# Fitting an antibody to the strand and helix of a citrate lyase acyl carrier protein

The target, a citrate lyase acyl carrier protein from Spirochaetota, poses a mixed chemical problem. Its site combines a strand with exposed backbone, a hydrophobic patch beside a helix, and scattered charges of both signs. An antibody Fv must cover the nonpolar surface while finding partners for the polar groups it buries. All structures and binding outcomes here are computed predictions, with no affinity measurements behind them.

Target sequence: MEFIKSEAGSLESSDCLVSVEPSENFILEIVSTVDKQFHELIINDIKSTIEKFKNQHGISELPLKVKIEDRGALSFALKARVMTALSRSIKR

Starting Fv: VH: EVQLQQSGPELEKPGASVKISCMASGYTFTDYDMNWVKQSNGKSLEWIGNIDPYDGDTRYNQKFKDKATLTVDKSSSTAYMQLKSLTSEDSAVYYCARDSSRFIVLSAMDYWGQGTSVTVSS VL: DIVMTQSPATLSVTPGDRVSLSCRASQSLFQILHWYQQKSHESPRLLIKYNRPTGIPSRFSGSGSGSDFTLSINSVEPEDVGVYYCQNEDNGLYTFGSGTKLEIK

Folding the sequences together gives this model.
């Protein structure tokens, strides 16, 4: 399976920008403007979404760099942006 | 230039207490959690806990919750770890290590102090 | 409790060798695993932040997910001698691996 560069979302307030690009190794970067007390929720949302994507496509190791720049997205939006960016990264 | 300068070596008797300092410079002290790590026998690393210098909130490895107490002094940009009821098993090198910025969600210990040797002799 | 097991305990190599250091978690992890390098008489240094190099020589790379992680050095230099530790972060709790000592024959 081949991957291409993609993104989803925006840097607007209450949104997040998810950027995906091919990489030799899986790399995850997460930056957020919210207080650290909410970081565990962000990690769990991203973690579950990435695992869902891997399971849907039968992938054990993602050859991707995923960068999330969060500006206070709600859980449902964060998950949707991550899934959309990952899905867009699949070369057709 | 981020620097973490720890206090000097300690030689103590069983049952005593010791307080190790870690003075931070080159960054905004209250923006980064401070971790403490024990290194036994020059190899084995154990995370003791951390403290948020902004509000003094602490988290401890359960193994150390009755052994170590973490505090900070914001005015001097200094973190402290007190070890109580010392035994020979507490003989080790202790490090302070800065966590990543509070805006970086997946954190790591990016800068380390030079280490403080604690020796508990019978 | 999560236990991080590193293998081998000691790895003796010749400069220029390609080597792999293994780190295995007792549970499947999301995979946020960091690697630290500690040279003799020095403090640990962050080497790889969850498979991303941290301004270190390009010969170092991290890989893996779930419960199995690898630090690779594609051409070992004499300056790479030291002990390498993996470290997991899970819900704000940190666990270090047992360490792999890298030495030159």
């Amino acid at each position: 399976m081949e991957f291409i560069k993609s993104e989803a979302g925006s840097l607007e307030s209450s949104d997040c920008l998810v950027s995906v690009e091919p990489s030799e190794n899986f790399i995850l970067e997460i930056v957020s403007t919210v207080d650290k007390q909410f970081h565990e929720l962000i990690i769990n949302d991203i973690k579950s979404t990435i695992e869902k994507f891997k399971n849907q496509h039968g992938i054990s190791e993602l050859p991707l760099k995923v960068k999330i720049e969060d500006r206070g997205a709600l859980s449902f939006a964060l998950k949707a942006r991550v899934m959309t960016a990952l899905s867009r990264s699949i070369k057709r | 230039e981020v620097q973490l300068q720890q206090s000097g070596p300690e030689l103590e008797k069983p049952g005593a207490s010791v307080k190790i300092s870690c003075m931070a410079s080159g960054y905004t002290f209250t923006d980064y959690d401070m971790n403490w790590v024990k290194q036994s026998n020059g190899k084995s690393l154990e995370w003791i806990g951390n403290i948020d210098p902004y509000d003094g909130d602490t988290r401890y490895n359960q193994k150390f919750k009755d052994k170590a107490t973490l505090t900070v002094d914001k005015s001097s940009s200094t973190a402290y770890m007190q070890l109580k009821s010392l035994t020979s098993e507490d003989s080790a090198v202790y490090y302070c290590a800065r966590d990543s910025s509070r805006f970086i969600v997946l954190s790591a210990m990016d800068y380390w102090g030079q280490g403080t040797s604690v020796t508990v002799s019978s | 409790d999560i236990v991080m097991t590193q293998s081998p305990a000691t790895l003796s190599v010749t400069p220029g060798d390609r080597v792999s250091l293994s780190c295995r978690a007792s549970q499947s992890l999301f995979q946020i695993l960091h690697w630290y390098q500690q040279k003799s008489h020095e403090s640990p240094r962050l080497l790889i932040k969850y498979n991303r190099p941290t301004g270190i020589p390009s010969r170092f790379s991290g890989s893996g997910s779930g419960s199995d992680f690898t630090l690779s050095i594609n051409s070992v230099e004499p300056e790479d001698v030291g002990v390498y530790y993996c470290q997991n972060e899970d819900n704000g709790l940190y666990t270090f691996g047992s360490g792999t000592k890298l030495e030159i024959k």

Numbering runs sequentially along each chain and follows no antibody scheme. At the start, heavy-chain CDR-H3 pairs with the backbone of target I30 and S32, heavy-chain aspartates meet target K36, and the light chain reaches both strand and helix. Each trial makes replacements in the template, the best design so far.

## The strand edge and the neighboring helix

Trial 1 combines heavy-chain D52E and F103I. D52 in CDR-H2 forms a salt bridge with target K36, and F103 in CDR-H3 shares a backbone hydrogen bond with target S32. Built from the template, this variant is predicted to be the weaker binder. It has no reliable docked position, so contacts cannot explain the loss, and the starting design stays.

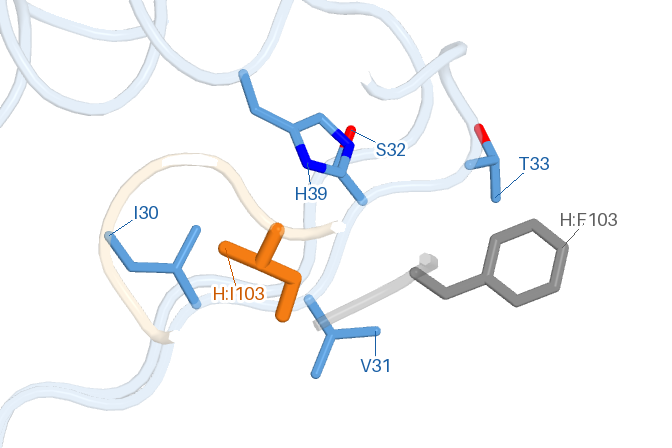
Heavy-chain F103I, laid onto the earlier pose near target I30, V31, S32, T33 and H39, with the old side chain gray, the new one orange and target residues blue. Each close-up shows one of several predicted models, with close polar atoms joined by dashes; some don't hold up in repeat predictions, and the text doesn't count them.

Trial 2 pairs heavy-chain L106G with light-chain E89Y. L106 rests against target L28, I30 and I43, while E89 in CDR-L3 has no lasting contact. Adding these replacements should make predicted binding tighter, and both enter the template. The binder shifts: G106 only grazes L28, while Y89 hydrogen-bonds to target E40 and lies against I43. Heavy-chain F103 loses its bond to S32. Trading an acid for a hydrogen-bond donor near E40 plausibly helps, though the glycine may also let the loop settle.

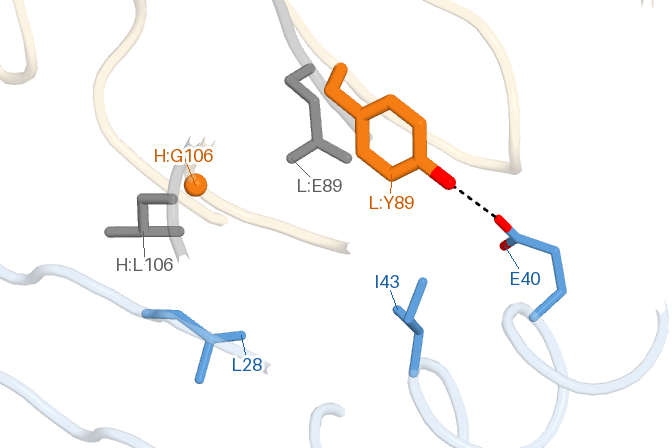
Heavy-chain L106G and light-chain E89Y near target L28, E40 and I43, with the old binder laid onto the new pose.

Trial 3 makes heavy-chain D57Q and light-chain F30I. D57 in CDR-H2 touches target K36 and hydrogen-bonds to its backbone, despite lying near acidic D35. F30 in CDR-L1 covers target F26, L28, K47, I50 and E51. Applied to the template, the pair is predicted to disfavor binding. Q57 loses the hydrogen bond, and I30 no longer reaches L28 or E51. Those losses may outweigh any relief from charge repulsion.

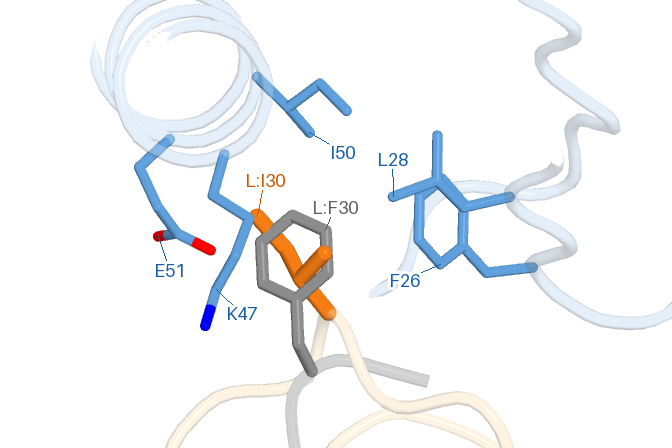
Light-chain F30I beside target F26, L28, K47, I50 and E51.

Trial 4 introduces heavy-chain F103L, I104V and G106A. F103 now lies against target E29, V31 and K67. I104 bonds to the backbone of target I30 and contacts I30, H39 and I43, while G106 skims L28. Our model suggests that these replacements greatly hinder recognition. No dependable pose emerges, leaving it unclear why such conservative changes cost so much.

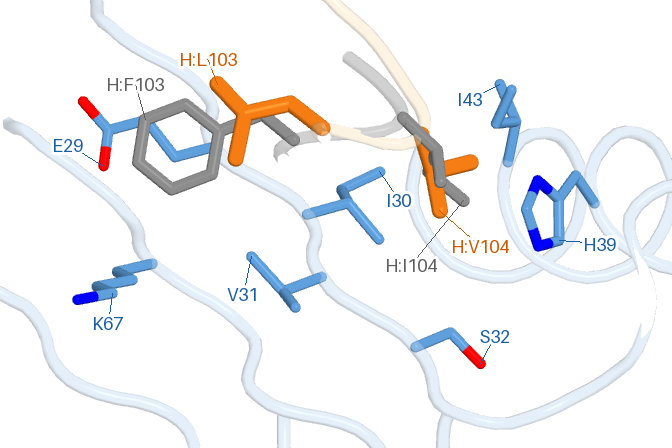
Heavy-chain I104V and F103L with target E29, I30, V31, S32, H39, I43 and K67.

Trial 5 tests heavy-chain V105I and light-chain Q31N. V105 sits against target L28, I30 and I43 and bonds to the I30 backbone, while Q31 brushes target F26 and L28. This variant is predicted to bind more strongly than the template, and it takes over that role. I105 keeps the hydrophobic neighbors without the backbone bond, N31 remains peripheral, and heavy-chain R59 gains a salt bridge to target E40. The extra carbon may fill the patch better, although its effect is not isolated.

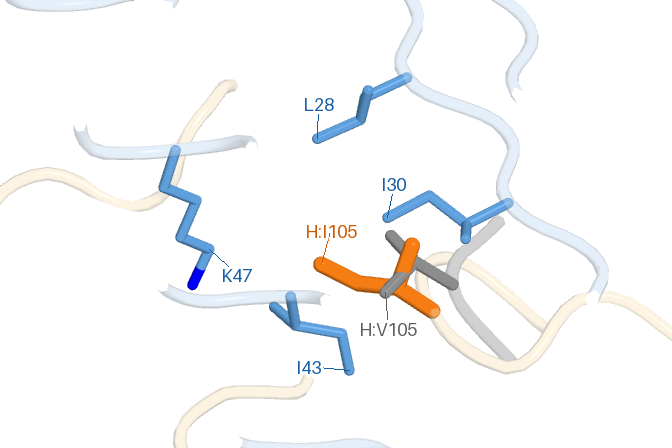
Heavy-chain V105I among target L28, I30, I43 and K47.

## The loops along the strand and around K36

Trial 6 makes light-chain N31L and Y50L. N31 lightly touches target F26 and E61. Y50 in CDR-L2 lies on target I27 and hydrogen-bonds to the L28 backbone. The predicted consequence is greatly weakened binding. L31 just reaches L28, and L50 contacts I27 and E29 without the hydrogen bond. Heavy-chain D57 also loses its bond to target K36. Leucine probably supplies too little of tyrosine's broad, partly polar surface.

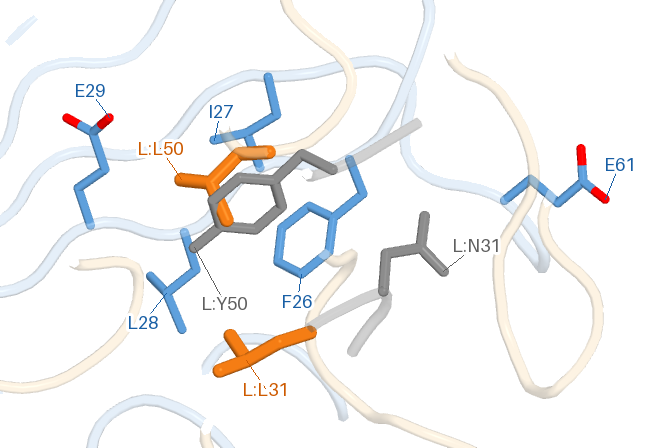
Light-chain Y50L and N31L near target F26, I27, L28, E29 and E61.

Trial 7 tries heavy-chain F103R and I104V. F103 covers target E29, I30 and V31, while I104 holds the I30 backbone and touches I30, H39 and I43. The resulting variant is modelled as a weaker binder than the template. The pose moves, so that R103 pairs with the backbone of target S32 and heavy-chain I105 with that of I30. V104 makes only slight contact, and heavy-chain D57 leaves target K36. The new pairing apparently fails to repay these losses.

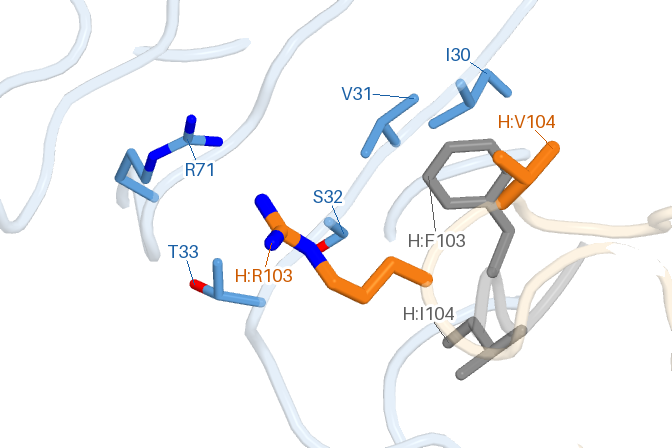
Heavy-chain F103R and I104V near target I30, V31, S32, T33 and R71, with the old binder laid onto the new pose.

Trial 8 combines heavy-chain D57E and I104P with light-chain D90G. D57 bonds to the target K36 backbone, I104 to the target I30 backbone, and D90 forms a salt bridge with target K47. Adding these is expected to make binding much weaker. In the shifted pose, E57 has no stable contact, P104 grazes I30 and H39, and G90 grazes target E40. Proline lacks a backbone NH for strand pairing, and glycine cannot balance a lysine's charge, so several losses probably add up.

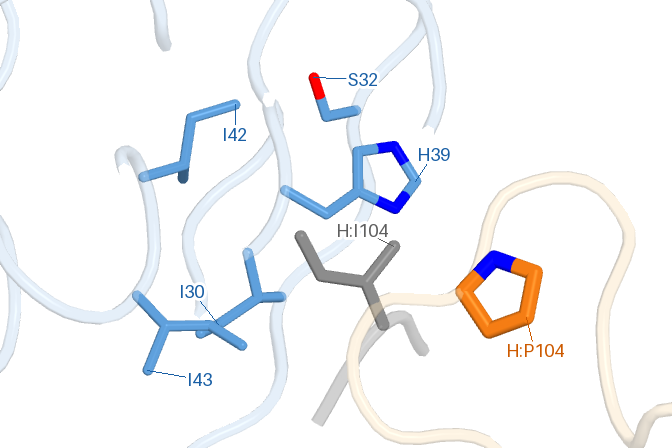
Heavy-chain I104P beside target I30, S32, H39, I42 and I43.

Trial 9 makes heavy-chain D57G and light-chain Y50G, at residues that bond to the backbones of target K36 and L28, respectively. Applied to the template, they are expected to disfavor binding strongly. G57 scarcely reaches K36, G50 loses steady contact, and light-chain Y89 and G92 both release target E40. Removing side chains on opposite flanks may loosen the whole interface.

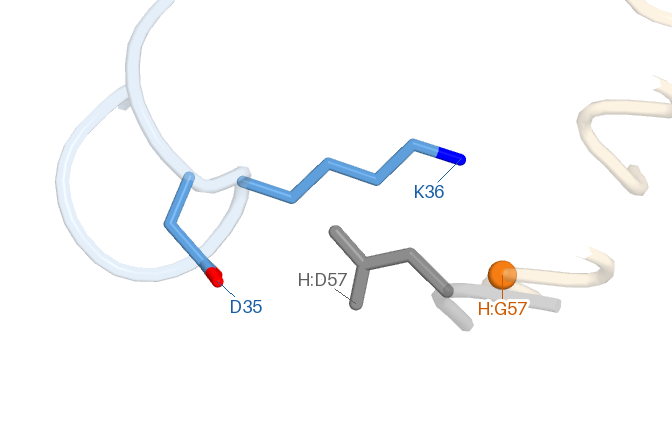
Heavy-chain D57G near target D35 and K36.

## The helix face around E40 and the strand opposite

Trial 10 brings together heavy-chain D57Y and light-chain F30I and G92D. D57 holds target K36, F30 covers target F26, K47, I50 and E51, and the G92 backbone bonds to target E40. Our model suggests that the combination hinders recognition. The binder shifts, with Y57 against target K36 and Q37 and light-chain I30 touching only L28 and K47. D92 puts negative charge beside E40, which loses its salt bridge with heavy-chain R59. Repulsion and reduced coverage are both plausible causes.

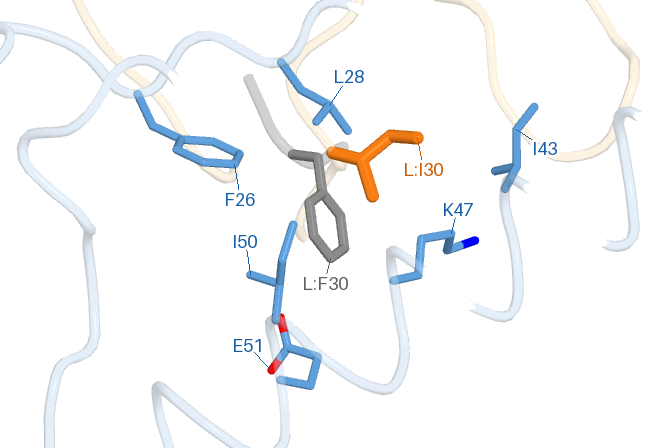
Light-chain F30I with target F26, L28, I43, K47, I50 and E51.

Trial 11 pairs heavy-chain F103I with light-chain G92L. F103 spans target E29, I30 and V31, and G92 bonds to target E40. This variant is expected to bind far more weakly than the template. I103 no longer reaches V31. L92 presses against target H39, E40 and I43, but E40 loses its bonds to position 92, light-chain Y89 and heavy-chain R59. Covering a carboxylate while displacing its polar partners is likely costly.

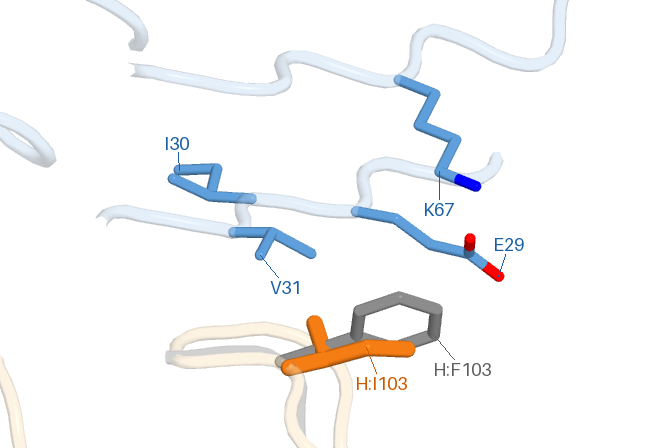
Heavy-chain F103I beside target E29, I30, V31 and K67.

Trial 12 makes heavy-chain F103W and light-chain N51H. F103 lies along target E29 to V31, and N51 brushes target N25. The computed consequence is weakened binding. W103 keeps those strand contacts and adds target K67, while H51 has no persistent partner. The contacts do not clearly explain the decline.

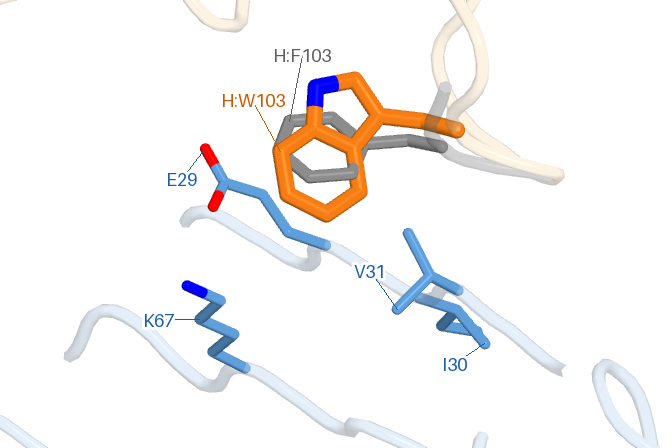
Heavy-chain F103W against target E29, I30, V31 and K67.

## The surroundings of E29

Trial 13 introduces light-chain Y50R and N51R. Y50 contacts target I27 and the L28 backbone, while N51 skims target N25. Built from the template, this variant is predicted to be a much weaker binder. The pose shifts, R50 only grazes target E29, R51 finds no steady partner, and heavy-chain D57 leaves target K36. Light-chain R52 already pairs with E29 in the starting design, so further positive charge may offer little in exchange for the ring.

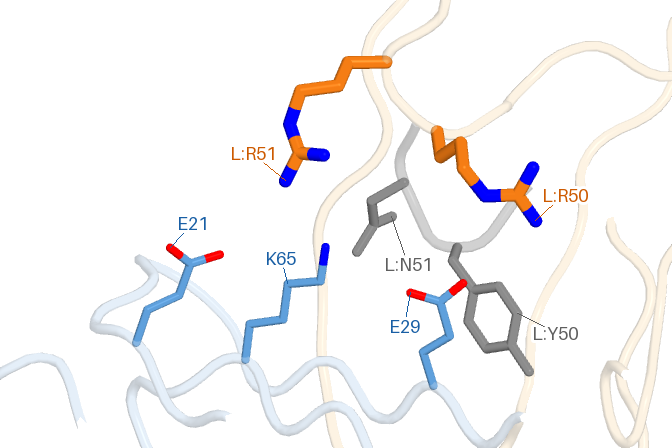
Light-chain Y50R and N51R near target E21, E29 and K65, with the old binder laid onto the new pose.

Trial 14 combines heavy-chain F103H and I104E with light-chain I32A. F103 covers target E29 to V31, I104 engages target I30, H39 and I43, and I32 has no lasting contact. Adding these should make predicted binding much tighter, and all are carried forward. In a shifted pose, H103 pairs with the backbone of target S32 and touches T33. E104 rests on V31, despite the nearby charge of E29. Heavy-chain I105 now bonds to the I30 backbone and reaches H39.

Polar residues at 103 and 104 may suit this arrangement, leaving I105 to fill the hydrophobic patch. However, the same backbone pairing appears in trials 7, 8, 10 and 13, so it cannot alone explain the gain, and no single replacement can take the credit.

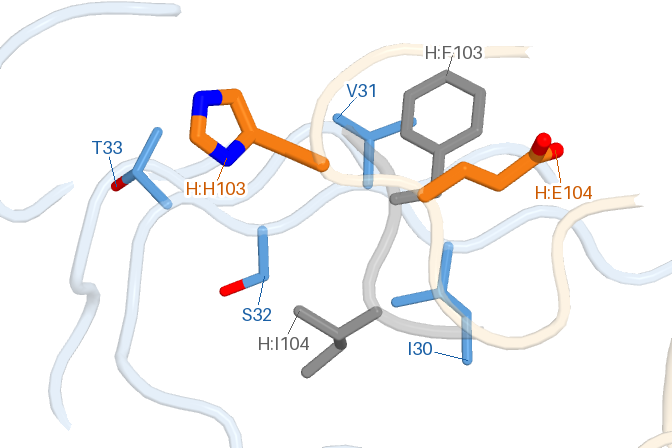
Heavy-chain I104E and F103H along target I30, V31, S32 and T33, with the old binder laid onto the new pose.

Trial 15 makes light-chain A32D, Y50R and G92A. A32 has no steady contact, Y50 now lies on target I27 and E29, and G92 bonds to target E40. Applied to the template, these are predicted to disfavor binding strongly. D32 finds no partner, R50 touches I27 and bonds to the target L28 backbone, and A92 keeps its bond while pressing on E40. Heavy-chain R59 loses its salt bridge to E40, perhaps through crowding, though the missing tyrosine ring could also matter.

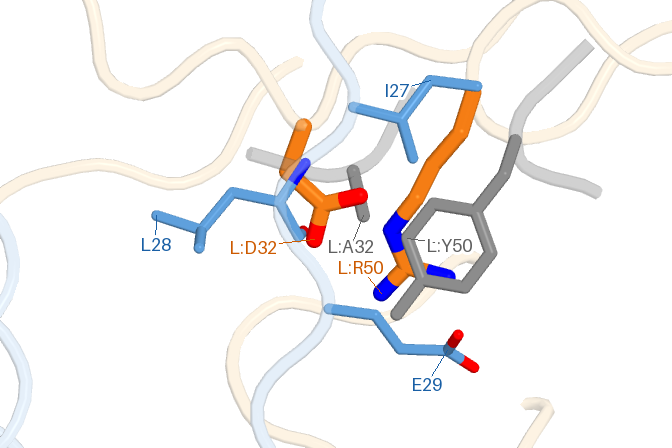
Light-chain Y50R and A32D near target I27, L28 and E29.

## The whole interface

The best design comes from trial 14 and is predicted to bind far better than the start, with a confidently modelled interface. It carries heavy-chain F103H, I104E, V105I and L106G, and light-chain Q31N, I32A and E89Y.

Final Fv: VH: EVQLQQSGPELEKPGASVKISCMASGYTFTDYDMNWVKQSNGKSLEWIGNIDPYDGDTRYNQKFKDKATLTVDKSSSTAYMQLKSLTSEDSAVYYCARDSSRHEIGSAMDYWGQGTSVTVSS VL: DIVMTQSPATLSVTPGDRVSLSCRASQSLFNALHWYQQKSHESPRLLIKYNRPTGIPSRFSGSGSGSDFTLSINSVEPEDVGVYYCQNYDNGLYTFGSGTKLEIK

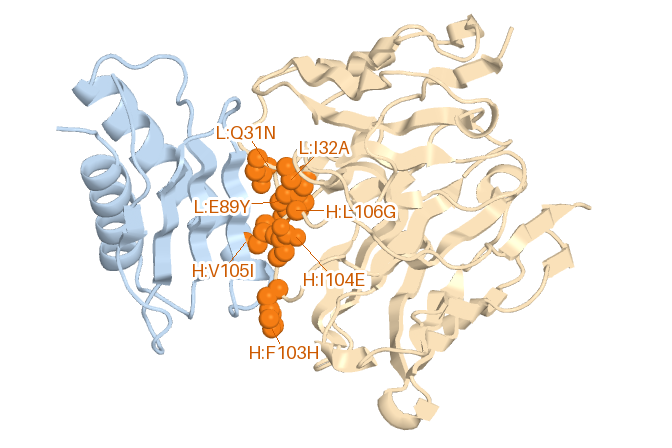
The whole final complex, with the target pale blue, the binder pale orange and side chains that differ from the start as orange spheres.

Because replacements come in groups, preferences at single positions remain inferences. Along the strand, the predictions favor backbone pairing with target I30 and S32, supplied by heavy-chain I105 and H103, with polar E104 between them and glycine at 106. They favor a branched hydrophobic side chain at 105 against target I30, H39 and I43. They also favor aromatic rings at light-chain 30, over target F26, L28, K47 and I50, and at light-chain 50, over I27 and E29.

The target's charges appear to want well-placed partners: heavy-chain D33 and D57 at K36, light-chain D90 at K47, and light-chain R52 at E29. Target E40 is served by heavy-chain R59, light-chain Y89 and the backbone of light-chain G92.

The predictions argue against adding a side chain at light-chain 92, giving up either light-chain ring, replacing heavy-chain D57, or putting valine or proline at heavy-chain 104. Like charges are tolerated near target D35 and E29, and extra hydrophobic contact is no guarantee of improvement. What the predictions favor overall is covering the nonpolar patch while keeping the polar partners of K36 and E40 in place.